# A nanobody against a Saccharospirillaceae acylphosphatase

Target, acylphosphatase from Saccharospirillaceae: MLCMKAWVYGKVQGVGYRMYCRKRARELGVAGYAQNLPDGRVEVLMYGEEDALSAMIDSLHEGPRFSQVLGVDVERVSTGETPPQGFMTG

Starting nanobody, numbered sequentially along the chain: EVQLQESGGGLVQAGGSLRLSCAASGSIANAFAAGWYRQAPGKQREVVAVIKSSGSTNYVDSVKGRFTISRDNAKNTVYLQMNSLKPEDTAVYYCNVKPRRSLVDSEWGKGTLVTVSS

Modelled complex:
Amino acid sequence: MLCMKAWVYGKVQGVGYRMYCRKRARELGVAGYAQNLPDGRVEVLMYGEEDALSAMIDSLHEGPRFSQVLGVDVERVSTGETPPQGFMTG
Amino acid sequence: EVQLQESGGGLVQAGGSLRLSCAASGSIANAFAAGWYRQAPGKQREVVAVIKSSGSTNYVDSVKGRFTISRDNAKNTVYLQMNSLKPEDTAVYYCNVKPRRSLVDSEWGKGTLVTVSS
Repeated sequence: MLCMKAWVYGKVQGVGYRMYCRKRARELGVAGYAQNLPDGRVEVLMYGEEDALSAMIDSLHEGPRFSQVLGVDVERVSTGETPPQGFMTG
Repeated sequence: EVQLQESGGGLVQAGGSLRLSCAASGSIANAFAAGWYRQAPGKQREVVAVIKSSGSTNYVDSVKGRFTISRDNAKNTVYLQMNSLKPEDTAVYYCNVKPRRSLVDSEWGKGTLVTVSS
């Protein structure tokens, strides 16, 4: 199990991006969250198996039909005391 | 592991054109996306253009209509056609690829310098 955080840039808010992330995360068995940031980015926390996270990252670069993803910055993070359960949007 | 080498930079007058090339050491046909980025002195590296495996492209607003990203999978090469160049486009240009099913991008190369004189 790995924990990673991504910041997604582009036209990624108001285009169904967070719901797209939730759908893909649930299909892949990835826990975490997708949250809009005030600067227009989407922050995505991902917790899961390495193969699932690599597939999730592919999905972040694609995005939903009406998005324009210009970039995804990814880093490995610690889960803290309690790993996330399920995948939430905010 | 994909290694990248950028070329095609140089000195050009405003209004001119350059074509940048990015040669990859591995097959880019499996890459999910490829992109061009630039870094001006004293600034952070910024995205310029992205091309996805589907052929879909996205551009930062400041280059829309002037720059075109493309790729040739047979040559393992990503291109950036830069037209109507402005002094503000002066930067070191880098390419990067997003391999499928990878937790990391390719490593950054040394880049290629583009200088646009007024």

Every structure and every effect on binding here is a computer prediction, not a measurement.

## CDR3 and the target helix

What do Y to E at position 59, K to H at position 98 and V to S at position 104 do to predicted binding? They improve it. In CDR3, H98 keeps the lysine's contact with target H61 and adds a hydrogen bond to target D58, which binder F32 now also touches. Neither E59 in CDR2 nor S104 in CDR3 holds a steady contact. H98 is a plausible contributor, but the swaps are not separated. This variant becomes the parent sequence, the best so far, on which the next step builds.

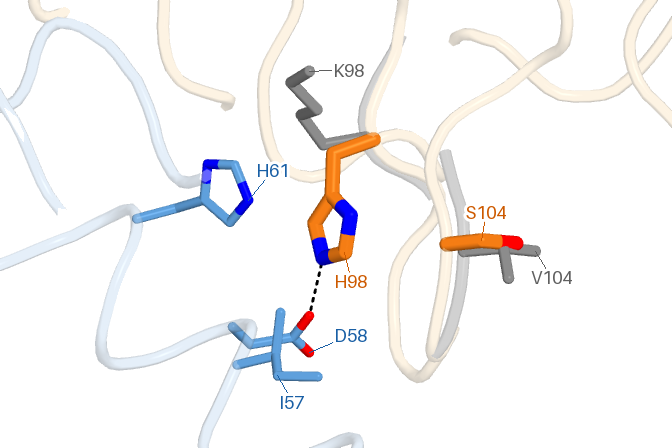
K to H at position 98 and V to S at position 104 near target I57, D58 and H61, with old side chains gray, new ones orange and target residues blue. Dashes in these pictures mark polar contacts in a single prediction; the text counts only contacts that most of the models share.

Do V to L at position 50 and L to R at position 103 help, hurt or make no difference? They are predicted to hurt badly, and the variant has no reliable docking position. In the parent sequence, V50 of CDR2 rests on target L70, while L103 of CDR3 lies against target M4, E50, L53 and S54. A charge probably suits that partly oily patch poorly, although the leucine at 50 may share the blame. Both swaps are dropped.

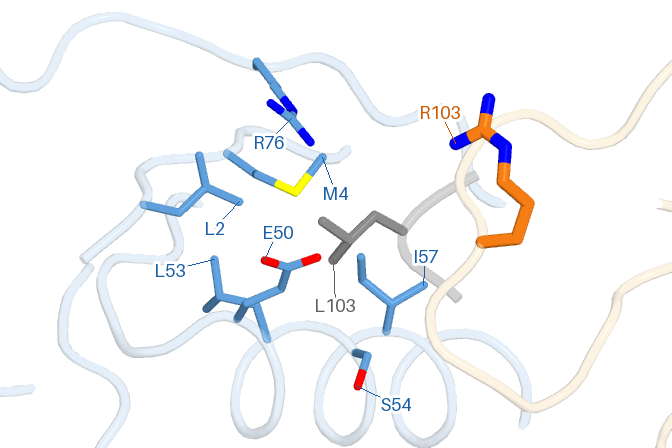
L to R at position 103, overlaid on the earlier pose beside target M4, E50, L53 and S54.

With N to S at position 58 and R to P at position 101, would the nanobody lose grip? Yes, its modelled grip loosens sharply, leaving no trustworthy pose. N58 in CDR2 had touched target Q68. R101 in CDR3 had lain on target S54 and A55, with a backbone hydrogen bond to target D58. Proline lacks an amide hydrogen and restricts the backbone, so it may disrupt this arrangement. Neither swap is kept.

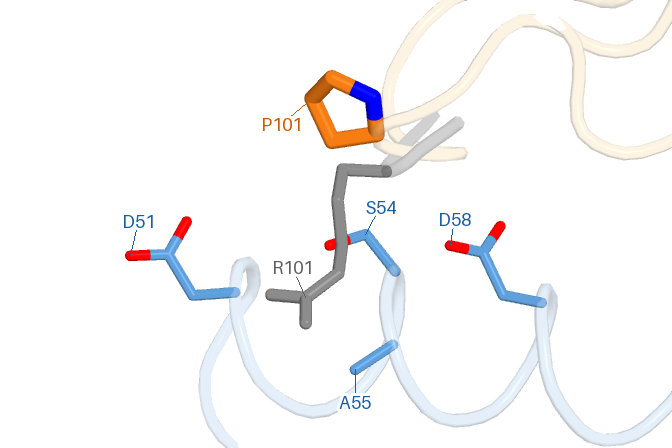
R to P at position 101, overlaid on the earlier pose near target S54, A55 and D58.

Are K to F at position 52 and R to H at position 101 affinity-enhancing, reducing or neutral? The prediction is affinity-reducing, with the pose uncertain. K52 in CDR2 had hydrogen-bonded to the backbone of target E62, which a phenylalanine side chain cannot do. Histidine also lacks the reach of R101 across the helix. Either could matter, and the parent sequence stands.

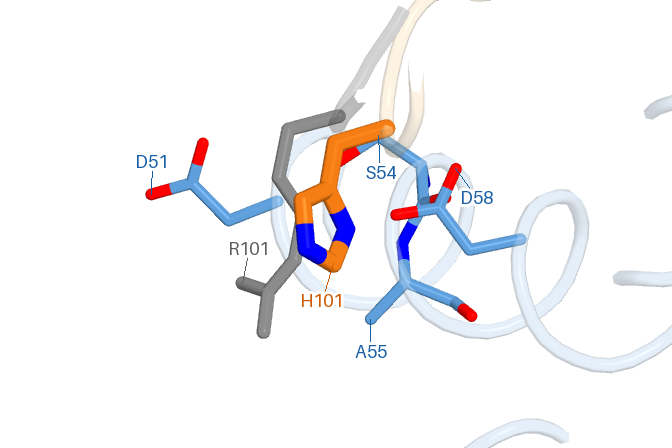
R to H at position 101, overlaid on the earlier pose near target D51, S54, A55 and D58.

How does D to L at position 105 affect binding? It is predicted to impair it, and no dependable pose emerges. D105 in CDR3 only grazes target H61, so the contacts do not explain the loss. The aspartate stays.

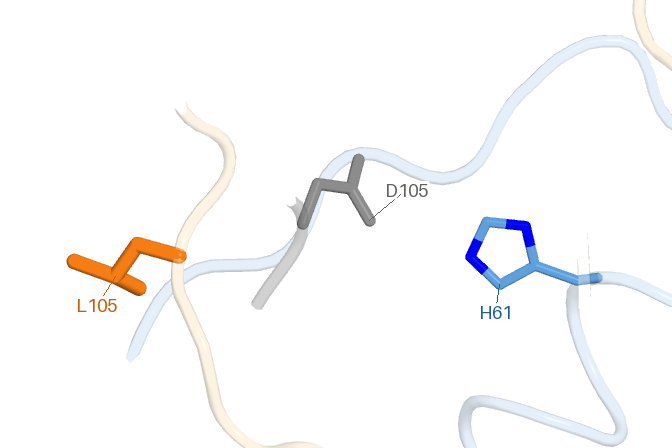
D to L at position 105, overlaid on the earlier pose near target H61.

How do A to L at position 33, V to I at position 50 and R to E at position 101 rate together? They hurt greatly in the prediction, leaving the complex unresolved. A33 in CDR1 had just brushed target H61, and V50 had met target L70, so larger residues may crowd these spots. Glutamate at 101 would bring a negative charge near target D58, where repulsion is plausible. All are discarded.

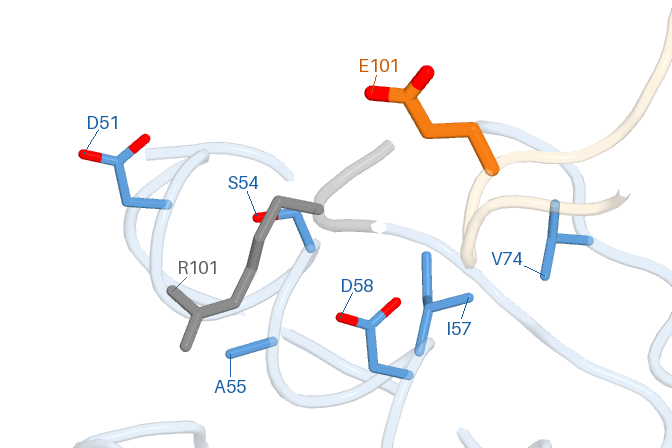
R to E at position 101, overlaid on the earlier pose near target D51, S54 and D58.

## CDR1 and CDR2 along the helix

Would F to R at position 32 loosen the nanobody's hold? No, the computed hold becomes much tighter. F32 in CDR1 had leaned on target D58, H61 and E62. Arginine forms a salt bridge with target D58, hydrogen-bonds to both the side chain and backbone of target S54, and lies along target I57 and H61. Its long stem and charged tip seem well matched to this mixed surface.

The rest of the interface adjusts. Binder Y37 gains a hydrogen bond to target Y9, binder S54 gains one to target E62, and binder D61 pairs with target K11. Meanwhile H98 loses its bond to target D58, and R101 leaves target S54 and A55. R32 joins the parent sequence.

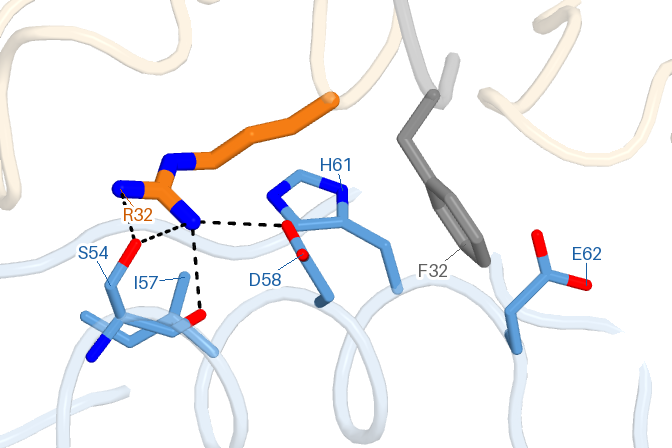
F to R at position 32 among target S54, I57, D58, H61 and E62.

Where do S to R at position 53 and S to N at position 56 fall: enhancing, reducing or neutral? They are predicted to enhance affinity. Both are in CDR2. S53 had hardly reached target E62, whereas R53 bonds to it through its own backbone and forms a salt bridge with target D58. N56 gives up the serine's hydrogen bond to target E62. Binder K52 trades packing on target H61 for hydrogen bonds to the backbones of target H61 and V69. The new charge pair may outweigh the lost bond, and both swaps are carried forward.

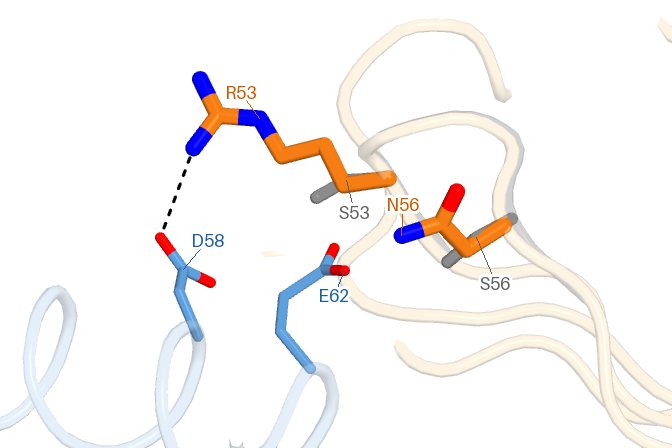
S to R at position 53 and S to N at position 56 beside target D58 and E62.

What happens to binding with R to H at position 32, V to W at position 50 and K to F at position 52? It is severely impaired in the model, with no credible pose. Histidine is shorter than R32 and mostly uncharged, phenylalanine cannot make K52's hydrogen bonds, and tryptophan may be too bulky against target L70. The damage cannot be apportioned, and none is kept.

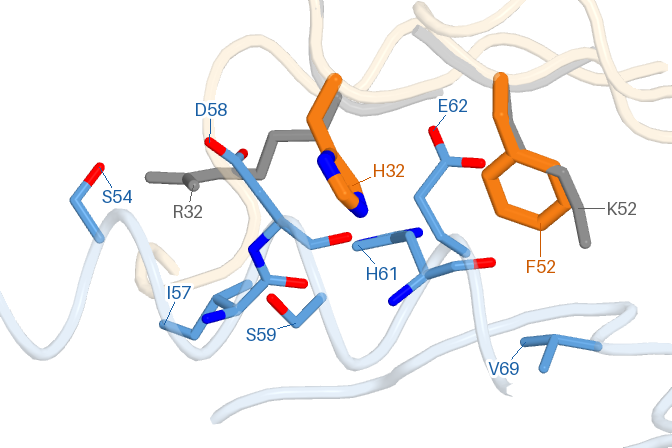
R to H at position 32 and K to F at position 52, overlaid on the earlier pose near target D58, H61, E62 and V69.

Are R to F at position 32, H to K at position 98 and S to V at position 104 helpful, harmful or neutral? They are about neutral by prediction. F32 still covers the helix but loses the arginine's polar bonds. K98 adds a salt bridge with target D73 and a hydrogen bond to the backbone of target V72, while V104 extends from target V74 to M4 and E75. These gains may offset the loss, so R32 appears dispensable in this setting. The parent sequence is unchanged.

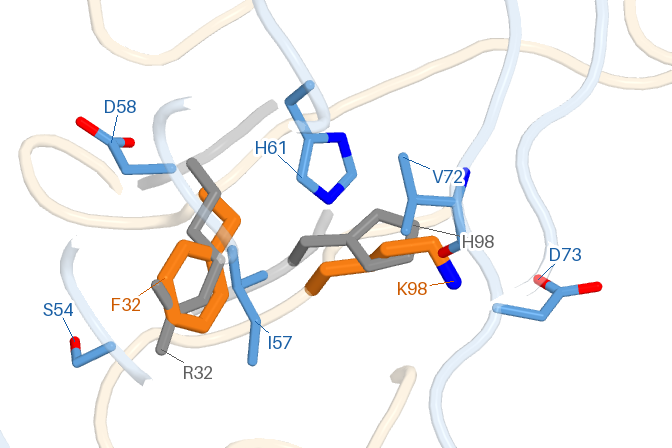
R to F at position 32 and H to K at position 98 near target D58, H61, V72 and D73.

## CDR3 between helix and strands

Would L to I at position 103 and S to F at position 104 cost the nanobody grip? Yes, its grip is expected to loosen. I103 keeps target M4 and S54 but loses target L53 and I57. F104 spreads beyond target V74 to M4, E75 and R76, and binder Y37 loses its bond to target Y9. Wider contact at 104 apparently does not rescue a poorer fit at 103. Both are set aside.

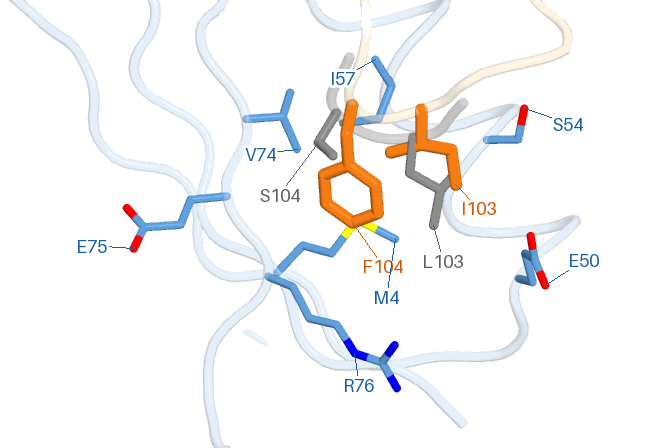
L to I at position 103 and S to F at position 104 near target M4, S54, I57 and V74.

Does L to E at position 103 enhance affinity, reduce it or leave it alone? It greatly reduces predicted affinity. Leucine had nestled against target M4, L53, S54 and I57, but glutamate finds no lasting partner. Binder Y37 and V47 also lose target Y9. This lone swap suggests that the patch needs a nonpolar occupant, since burying a carboxylate there would be costly. L103 stays.

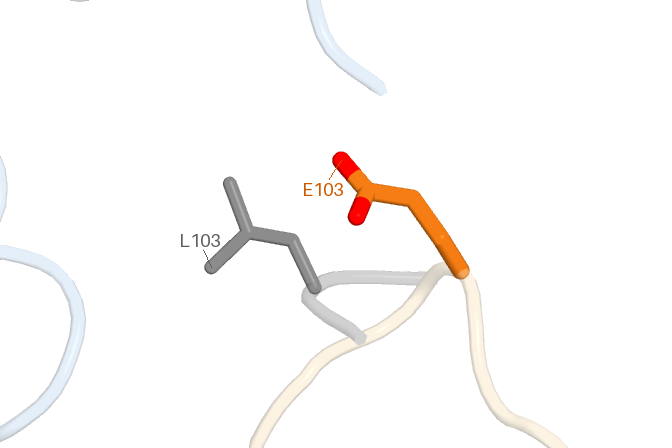
L to E at position 103, with the old binder overlaid on the new pose and no target residue close enough to draw.

What does R to T at position 100 do to binding? It has essentially no predicted effect. R100 in CDR3 has a salt bridge with target D58 and a hydrogen bond to target S54, which threonine only skims. Binder R32 and R53 also pair with target D58, perhaps making R100 redundant. The swap is not adopted.

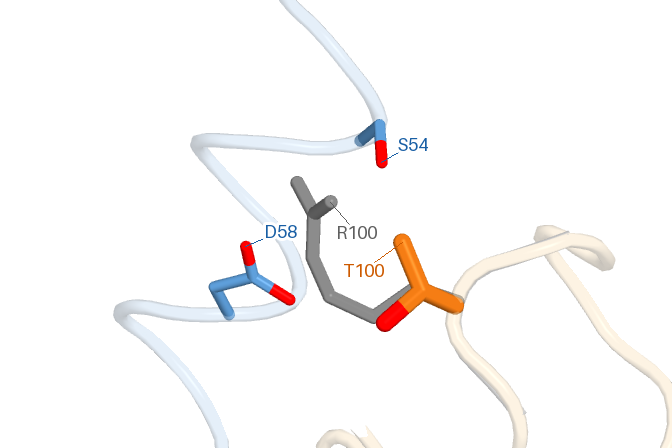
R to T at position 100 beside target S54 and D58.

## Across the binding face

Do A to T at position 33, S to H at position 54 and N to S at position 58 help, hurt or neither? They hurt modelled binding. T33 gains a hydrogen bond to target H61, but H54 in CDR2 merely rests on target E62, where serine had hydrogen-bonded. Binder S58 scarcely reaches target Q68, and contacts with target Y9 go too. The losses seem to outweigh the gain, and the parent sequence remains.

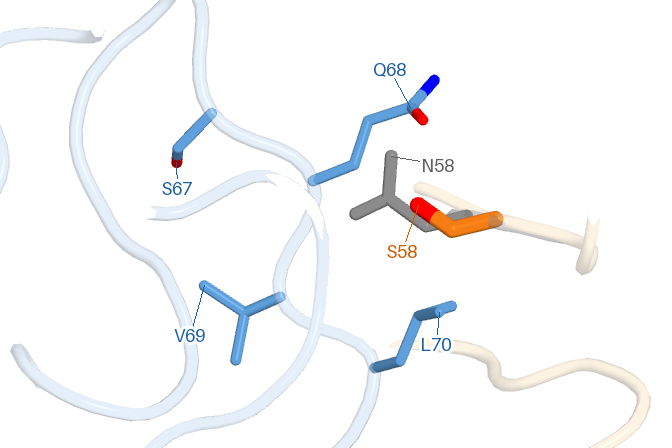
N to S at position 58 near target S67, Q68, V69 and L70.

With R to K at position 32, N to Q at position 56 and S to A at position 104, does the grip weaken? Yes, the predicted grip weakens greatly. K32 reproduces the arginine's bonds to target S54 and D58. However, Q56 and A104 lose touch with target E62 and V74, respectively, and binder K52 loses its bonds to the target backbone. Such conservative swaps do not readily explain so large a drop. None is retained.

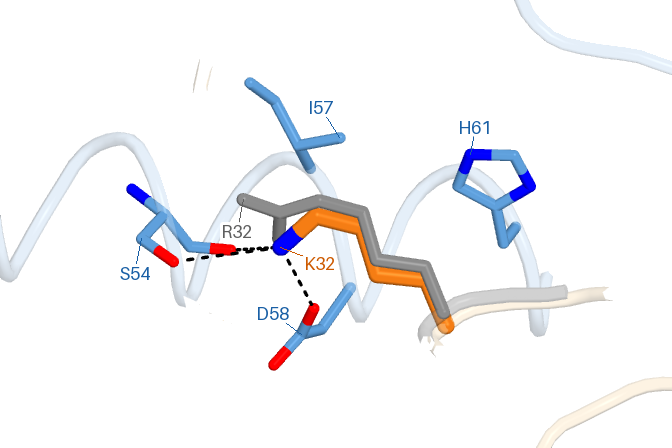
R to K at position 32 among target S54, I57, D58 and H61.

How should E to M at position 59 and L to Y at position 103 be classed for affinity? They are strongly affinity-reducing in the prediction. M59 stays as marginal to target Q68 and L70 as glutamate was. Y103 keeps target M4 and I57 but shifts from L53 and S54 toward V74, which binder S104 no longer touches. The ring probably fits this patch poorly. Both are dropped.

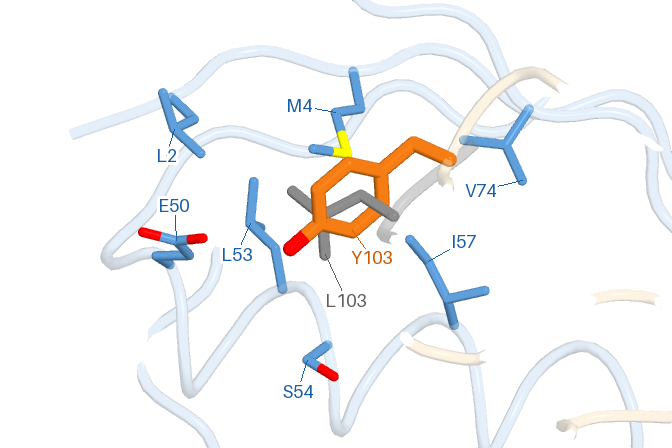
L to Y at position 103 near target M4, L53, S54, I57 and V74.

What is the effect of R to L at position 100 and L to I at position 103? Computed binding is heavily impaired. Neither new residue keeps a stable contact, so the bonds from 100 to target S54 and D58 vanish along with the packing at 103. Threonine was tolerated at 100, which casts suspicion on isoleucine, though leucine at 100 may carry its own cost. The parent sequence holds.

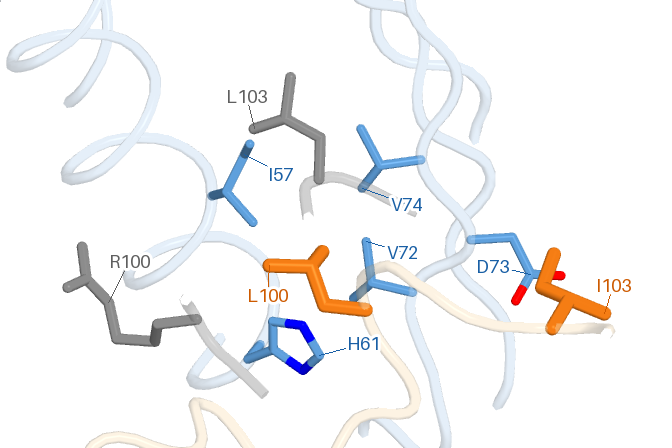
R to L at position 100 and L to I at position 103, with the old binder overlaid on the new pose near target I57, H61 and V74.

Do K to R at position 52, R to F at position 53 and L to V at position 103 help, hurt or change nothing? They are predicted to hurt badly. R52 keeps the bond to the backbone of target V69 but not that to H61. F53 forfeits the salt bridge with target D58, and the shorter V103 no longer reaches target L53. Each loss could contribute, and all these swaps are rejected.

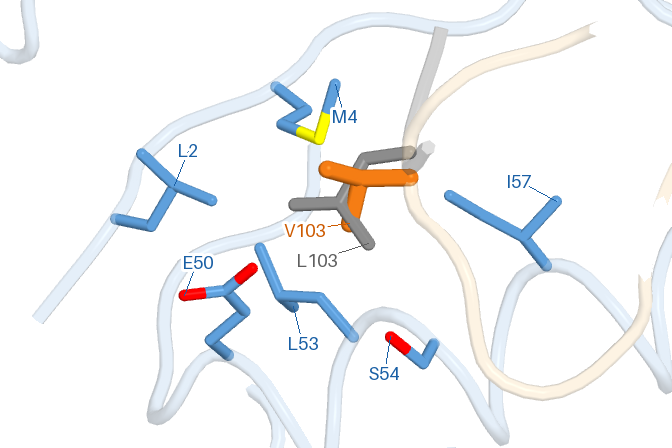
L to V at position 103 near target M4, L53, S54 and I57.

## The whole interface

The best design comes from the step that introduced R53 and N56, and it also carries R32, E59, H98 and S104. It has a confidently modelled interface and is predicted to bind far better than the start.

Final nanobody: EVQLQESGGGLVQAGGSLRLSCAASGSIANARAAGWYRQAPGKQREVVAVIKRSGNTNEVDSVKGRFTISRDNAKNTVYLQMNSLKPEDTAVYYCNVHPRRSLSDSEWGKGTLVTVSS

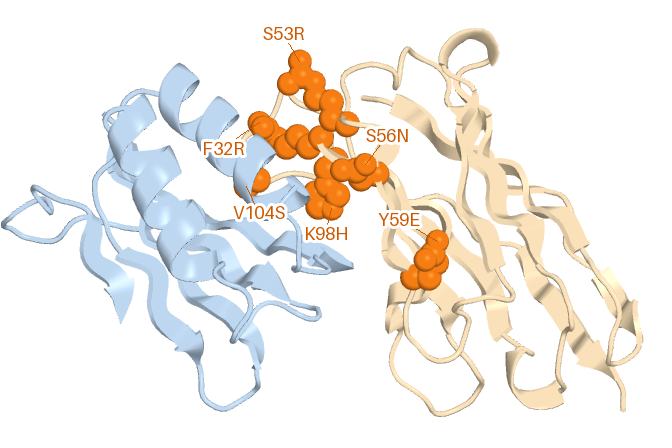
The whole final complex, with the target pale blue, the binder pale orange and side chains that differ from the start as orange spheres.

The predictions favor leucine at binder position 103, against target M4, L53, S54 and I57. Every variant with a charged, aromatic or beta-branched residue there fares worse, although only glutamate is tried alone.

Along the helix, they favor long, positive side chains at binder positions 32 and 53, facing target D58. R32 is the clearest single gain, though phenylalanine serves when paired with K98 and V104. Another arginine at 100 appears optional.

In CDR2, the favored design has K52 bonding to the backbones of target H61 and V69, a small polar S54 at target E62, N58 at target Q68 and a compact V50 on target L70. Evidence for these comes only from combined swaps. Framework Y37 and V47 meet target Y9, and binder D61 pairs with target K11.

The predictions argue against charge at 103, leucine in place of D105 and, less certainly, extra bulk at 50, phenylalanine at 52 or replacing R101.